Q: How does a binder grip a surface where leucines and phenylalanines, which favor burial, lie among charged and polar groups that need water or a partner? That is the problem at this site on a DUF1819 family protein from Weeksellaceae.

Target: MKKINFSINKSTLLSGYLANFNPEIYEDILEIAYESVIAGNEKVSKLIKSEPTLFSKNTLKSLLLNNAMIDIFRTRILTSEKTKHRVKFFETFRMTFALVDNKFFLCFKALGKENVIEGMKTKRFEDIIKGKPFTMSKKMNKEISKLNLTSLPPIVFVGFKKTTDFIDFINLQYYFDEKIALEVTMRNAVTSTKVDIIKPKNLNNDDDASLAI

Starting minibinder, 93 residues: SNDDIEEIFLSLLYSVSPSSLENPKVREALKKLKKSYSDFEKTGVVSEKFVEDFNEVAKLLGVDPEDFVEEAQEQGYDLVVENGKIIIRKKKN

Backbone model:
Amino acid sequence: MKKINFSINKSTLLSGYLANFNPEIYEDILEIAYESVIAGNEKVSKLIKSEPTLFSKNTLKSLLLNNAMIDIFRTRILTSEKTKHRVKFFETFRMTFALVDNKFFLCFKALGKENVIEGMKTKRFEDIIKGKPFTMSKKMNKEISKLNLTSLPPIVFVGFKKTTDFIDFINLQYYFDEKIALEVTMRNAVTSTKVDIIKPKNLNNDDDASLAI
Amino acid sequence: SNDDIEEIFLSLLYSVSPSSLENPKVREALKKLKKSYSDFEKTGVVSEKFVEDFNEVAKLLGVDPEDFVEEAQEQGYDLVVENGKIIIRKKKN
Repeated sequence: MKKINFSINKSTLLSGYLANFNPEIYEDILEIAYESVIAGNEKVSKLIKSEPTLFSKNTLKSLLLNNAMIDIFRTRILTSEKTKHRVKFFETFRMTFALVDNKFFLCFKALGKENVIEGMKTKRFEDIIKGKPFTMSKKMNKEISKLNLTSLPPIVFVGFKKTTDFIDFINLQYYFDEKIALEVTMRNAVTSTKVDIIKPKNLNNDDDASLAI
Repeated sequence: SNDDIEEIFLSLLYSVSPSSLENPKVREALKKLKKSYSDFEKTGVVSEKFVEDFNEVAKLLGVDPEDFVEEAQEQGYDLVVENGKIIIRKKKN
């Protein structure tokens, strides 16, 4: 059976649940996240080519990419018996969060230079990268409260790096004290896979800076 | 501020998806909104045209004005609902 290979890097200062994070426990969910990044990019690339006037230049490309990934992820999670009961979806102002096994949130985010999240200066994002509780809508707060969690789960980003037509790199990132404290690199385990064939051009040109997440 | 208007604009666009773009009415409404937002970027003035175009996109995307405004107000943005429409005002200094 095909699997995603995980490579884990942790800060020695990492504590709490994520200090012992084991991505193999979440393999079915993380495989869908990985595939959703790839499939979302393919779908948006086709749309951009078919609608050149709408996408001549703008933030809409980046927002559409993120929304395509989330939409595919939600659909595949909710239609799989292995995953549908393990993931709950929450939407709040400009973000969708996927709560996995009541342990951590997933959120898709484009990566900038050096494979870190860039370009966001909002208070909510600053709190997230410091490891602080982030602001939720009243509706999301009510839904989370019904779960009787011992603490607010951390946010783990599904990070992706895109060049012109290709996704170069996909990982999980958790931020604490404004630095990456946990990174899990995700690669397809099958040799000569789409990821290997798609091996990126050496590009630091990331045009998703218009996403405000 | 102008940054607030940009955040409100981007928040609506978060509801755009590949499936919604299959509707030609959505594509045309987005082109109009893009143009009126560009005029706002140049002038700094929130026009009636921008508010109209914003609400047309929201309607076609199935965005509930009350839910959108409630969440935006929780983030500190100055929005209201009047007659079923989202009203966007630039706060004066």

A: It has to cover the greasy side chains without stranding the polar ones. Every structure here, and every gain, loss or tie, is computed rather than measured. Each mutant is compared with the parent sequence, the best design so far.

Q: The binder's E7, in helix 1, forms a salt bridge with target R94. Tell me plainly whether E7Q helps or harms binding.

A: Neither, in the prediction. Q7 hydrogen-bonds to R94, which may make up for the lost charge pair.

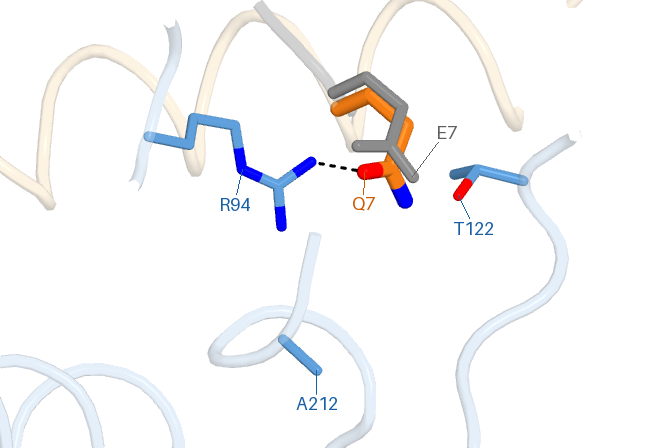
E7Q near target R94 and T122, with the old side chain gray, the new one orange and target residues blue. Each close-up shows one of several predicted models, with close polar atoms joined by dashes; the description keeps to bonds found in a majority of the models.

Q: The binder's Y14 rests against target R94, and its backbone hydrogen-bonds to target N67. Does Y14M affect binding?

A: It isn't predicted to. Methionine keeps both contacts and reaches target L63, so the ring seems dispensable.

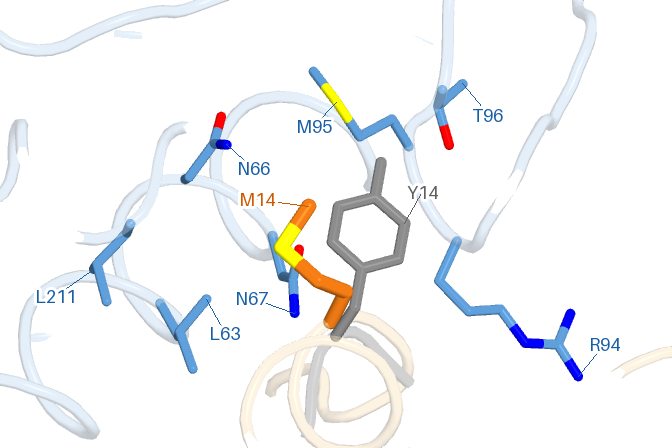
Y14M beside target L63, N67 and R94.

Q: The binder's Y37, in helix 3, has no lasting target contact. Pick the word for Y37F's binding: stronger or weaker?

A: Neither; the estimates are about equal. F37 also stays off the target.

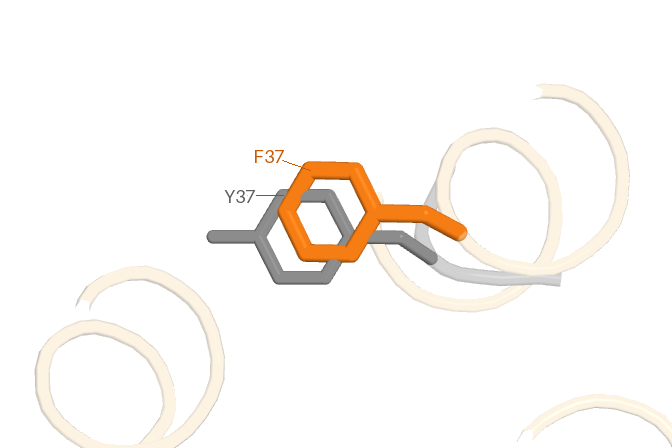
Y37F, with no target residue close enough to show.

Q: In helix 5, the binder's E71 touches target F93 and S137 and hydrogen-bonds to the F93 backbone. So if I introduce E71L, does binding go down?

A: No, predicted binding holds steady. Leucine keeps only the packing against F93, and the binder shifts, its E7 trading target R94 for R124. That rearrangement may offset the loss.

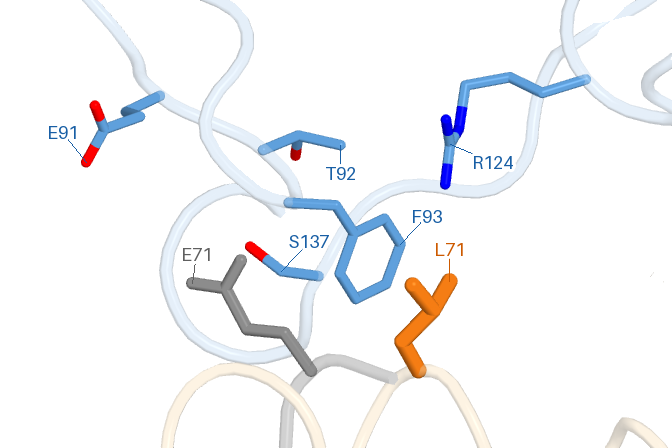
E71L with target F93, R124 and S137.

Q: The binder's K34, in helix 3, hydrogen-bonds to the backbone of target L54. Does K34Q tend to improve or spoil binding?

A: It tends to improve predicted binding, and joins the parent sequence. Glutamine keeps the bond and also nestles against L54, as the binder's R27 now does. Better cover for that leucine is the likely benefit.

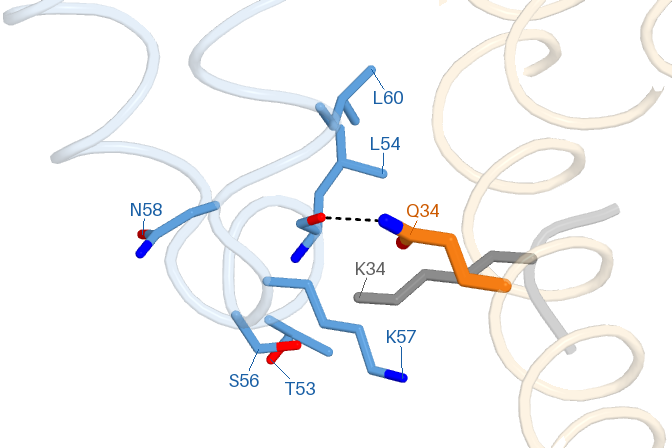
K34Q beside target T53, L54 and K57.

Q: The binder's L10, in helix 1, leans on target T59. Does L10A help or harm?

A: Neither, by the estimate. Alanine only grazes target L63, R94 and M120, but the binder's L13 gains contact with target L60, perhaps compensating.

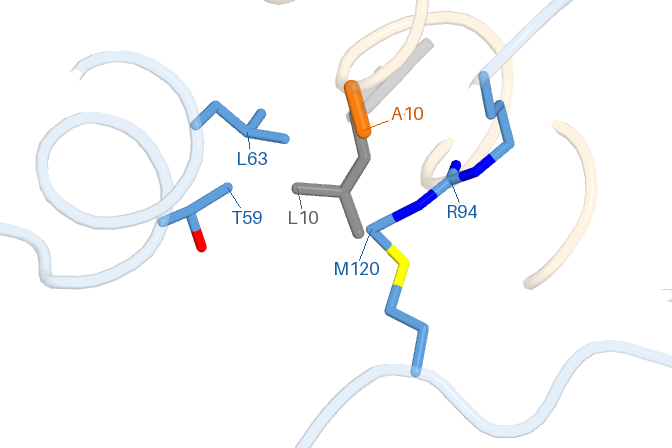
L10A among target T59, L63, R94 and M120.

Q: The binder's Q34 both hydrogen-bonds to and presses against target L54. Tell me whether Q34L affects binding.

A: It doesn't appear to in the model, so Q34 stays. Leucine loses the bond and keeps the packing, suggesting that nonpolar contact can suffice here.

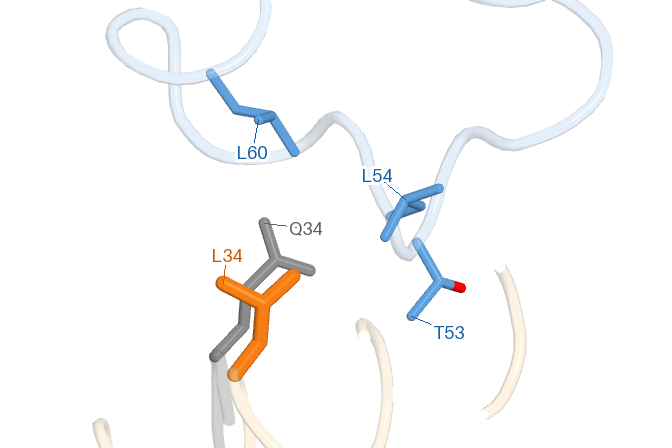
Q34L near target T53, L54 and L60.

Q: S1, at the binder's tip, makes no persistent target contact. Is binding stronger or weaker with S1G?

A: About equal, as computed. Glycine finds no partner either.

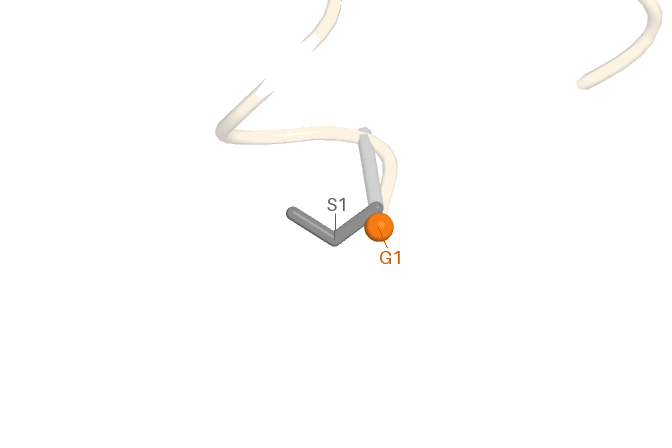
S1G, with no target residue within drawing range.

Q: In helix 3, the binder's R27 touches target L54 and pairs with target E51, while its E41 pairs with target K57. If I replace both salt-bridging residues with R27V+E41D, does binding drop?

A: No, it is expected to hold. V27 still touches E51, D41 loses its hold on the target, and the binder's Y14 picks up target M95. These bridges may add little, as is common where water competes.

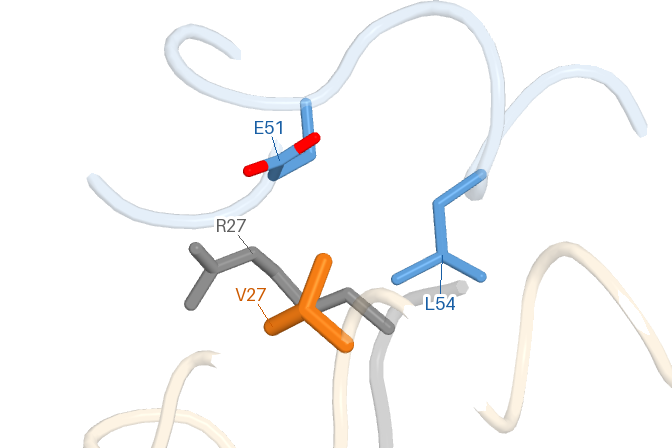
R27V facing target E51 and L54.

Q: The binder's loop residue Y77 lies against target F93. Does Y77F improve or spoil binding?

A: Seemingly neither, in the prediction. The ring still meets F93, so the hydroxyl probably contributes little.

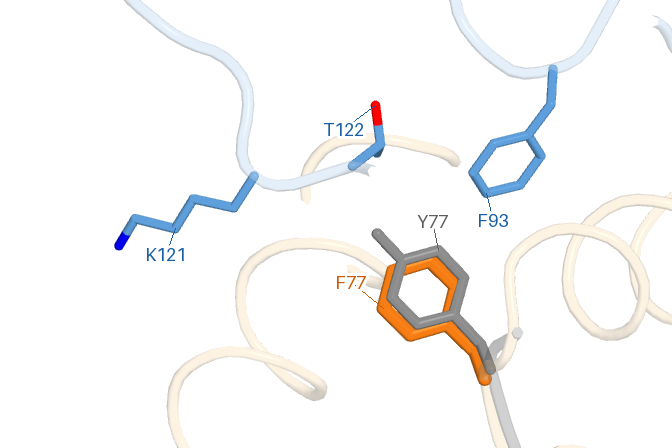
Y77F near target F93, K121 and T122.

Q: The binder's S17, in the loop after helix 1, only brushes target L64 and D71. Plainly, does S17R help or harm?

A: It helps predicted binding and is carried forward. Arginine lies along target N67, hydrogen-bonds to it and forms a salt bridge with D71. Its length and charge apparently engage an acid that serine could hardly reach.

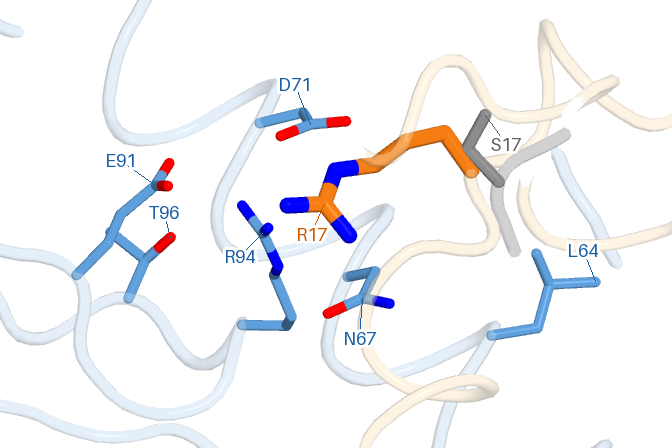
S17R with target L64, N67 and D71.

Q: The binder's S15, in helix 1, skims target N67 and R94. Does S15Q affect binding?

A: Not appreciably in the model, so serine stays. Q15 just grazes target F93. The binder's Y14 gains a hydrogen bond to target T96 but leaves target L63, changes that may cancel.

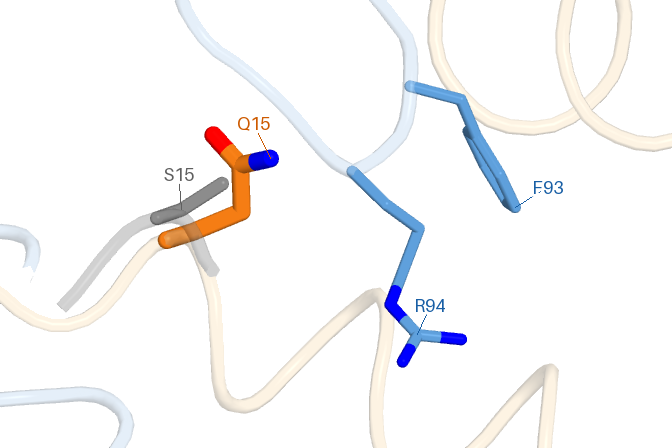
S15Q beside target F93 and R94.

Q: In helix 1, the binder's F9 has no stable target contact. Its Y14 touches target L63, R94 and M95, with a backbone bond to N67. Stronger or weaker for F9Y+Y14A?

A: Stronger, by prediction, and both enter the parent sequence. Y9 stays off the target and A14 keeps the backbone bond with less packing. The contacts don't explain the gain, and neither mutation can be credited alone.

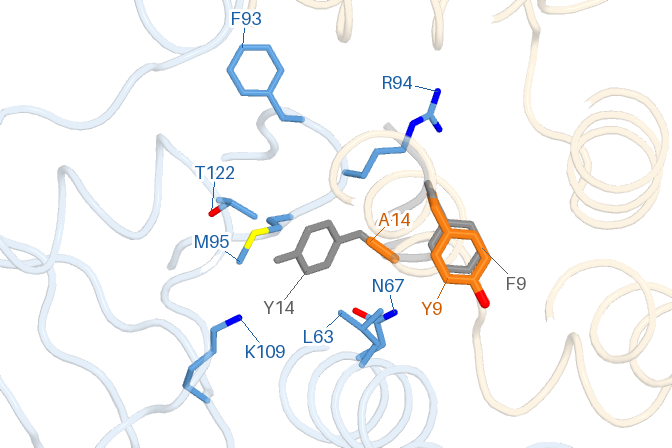
F9Y+Y14A with target L63, N67, R94 and M95.

Q: The binder's E71 now simply rests on target F93. If I introduce E71D, does binding go down?

A: No, the estimate holds steady. Aspartate keeps that contact and adds a salt bridge to target R94, perhaps only repaying the cost of shedding water.

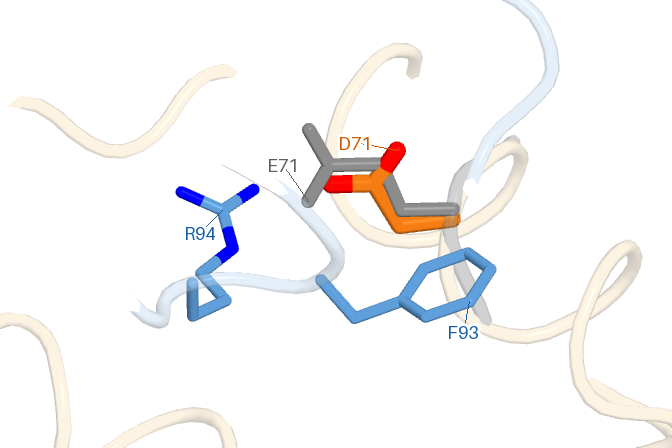
E71D next to target F93 and R94.

Q: The binder's R27 has its salt bridge to target E51, and its E71 sits against target F93. Does R27Q+E71L tend to improve or spoil binding?

A: It tends to spoil it in the model. Q27 touches target E51 and L54 without the bridge, and L71 stays on F93. Elsewhere, the binder's L21 loses target L47 and L64, and its Q34 stops packing against L54. That loosening may be the cost, though it can't be pinned on either mutation, and both positions tolerate change in earlier parents.

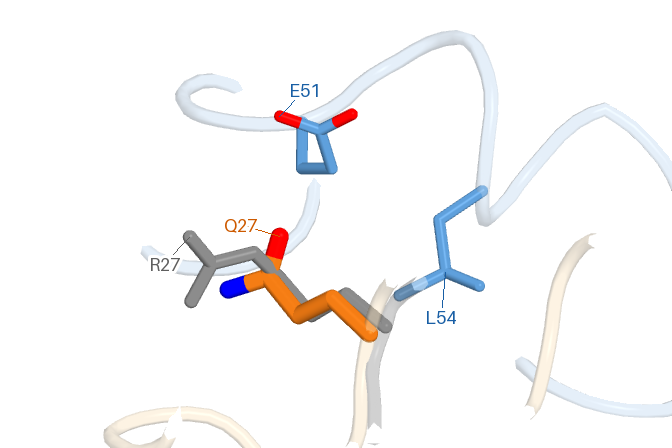
R27Q opposite target E51 and L54.

Q: The binder's loop residue V16 touches target L60, and its backbone hydrogen-bonds to target N67. Tell me plainly whether V16Y helps or harms.

A: It harms predicted binding severely. Tyrosine keeps that bond, touches target L64 and hydrogen-bonds to the L60 and L64 backbones. However, the binder's L13 loses target L63, and its L21 loses target F55. The ring is probably too bulky, prying apart hydrophobic packing that the new bonds can't replace.

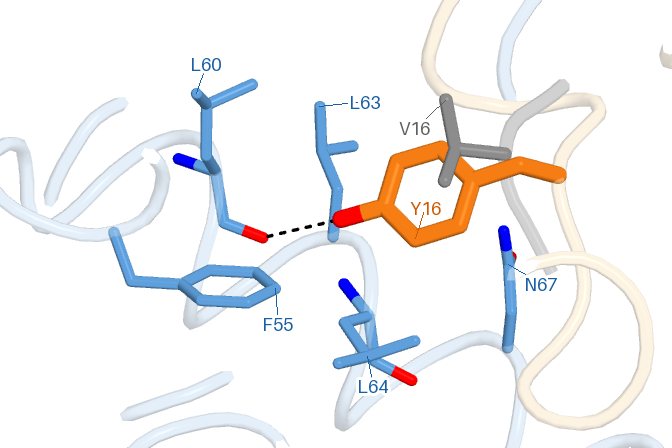
V16Y among target F55, L60, L63, L64 and N67.

Q: With F9Y+Y14A in the parent sequence, the binder's S15 has no lasting target contact. Does S15Q affect binding in this setting?

A: It seems to: computed binding improves, and the mutation is kept. Q15 now hydrogen-bonds to the backbone of target F93, and the binder's E71 gains contact with target T92. Removing the bulky neighboring tyrosine may let glutamine settle there, which would explain the earlier tie.

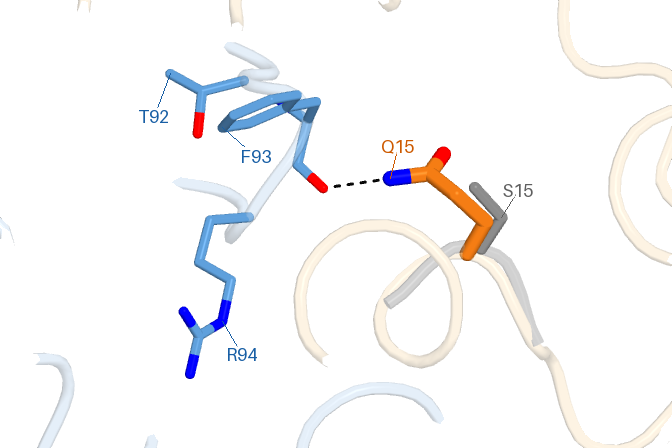
S15Q with target T92, F93 and R94.

Q: The binder's E7 has a salt bridge to target R94 and touches T122. Its E71 touches target T92, F93 and S137, hydrogen-bonds to the F93 backbone and pairs with R124. Pick the word for E7Y+E71I: stronger or weaker?

A: Weaker, as predicted. Y7 lies against target M120 and T122, and I71 only against F93. The salt bridges and backbone bond vanish, as does the hydrogen bond from the binder's E74 to target K138. Each glutamate is replaceable alone in earlier parents, so losing these polar contacts together may be the trouble.

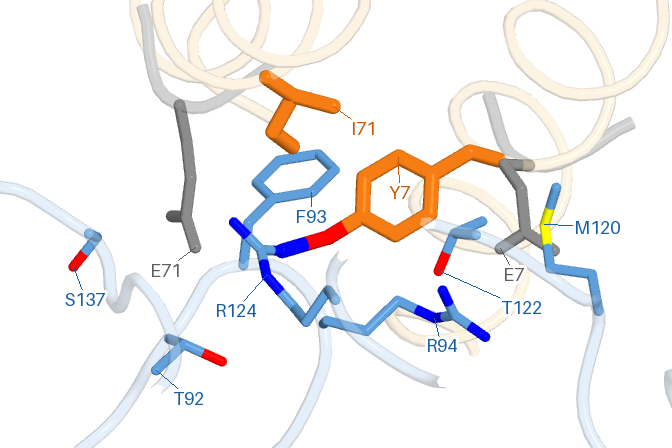
E7Y+E71I with target F93, R94, M120, T122 and R124.

Q: Which design ranks highest overall?

A: The one carrying F9Y+Y14A+S15Q+S17R+K34Q, predicted to bind far better than the start.

Its sequence: SNDDIEEIYLSLLAQVRPSSLENPKVREALKKLQKSYSDFEKTGVVSEKFVEDFNEVAKLLGVDPEDFVEEAQEQGYDLVVENGKIIIRKKKN

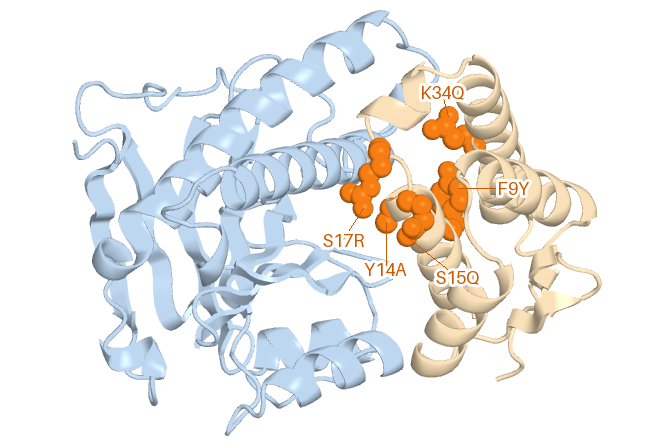
The final complex, with the target pale blue, the binder pale orange and side chains that differ from the start as orange spheres.

Q: So what does this target want from a binder?

A: The predictions favor nonpolar cover for the target's F55, L60, L63 and L64, supplied by binder L13, P18 and L21, and for its F93, supplied by binder F68 and A72. Target L54 suits a side chain at binder position 34 that lies against it, glutamine or leucine.

Around that packing, they favor polar side chains long enough to reach a partner: binder R17 for target N67 and D71, and binder Q15, in the company of Y9 and A14, for the target F93 backbone. The binder's backbone at 14 and 16 also holds target N67.

They argue most strongly against swapping the binder's compact V16 for bulky tyrosine, and also against making its position 71 hydrophobic while removing the charge at 7 or 27.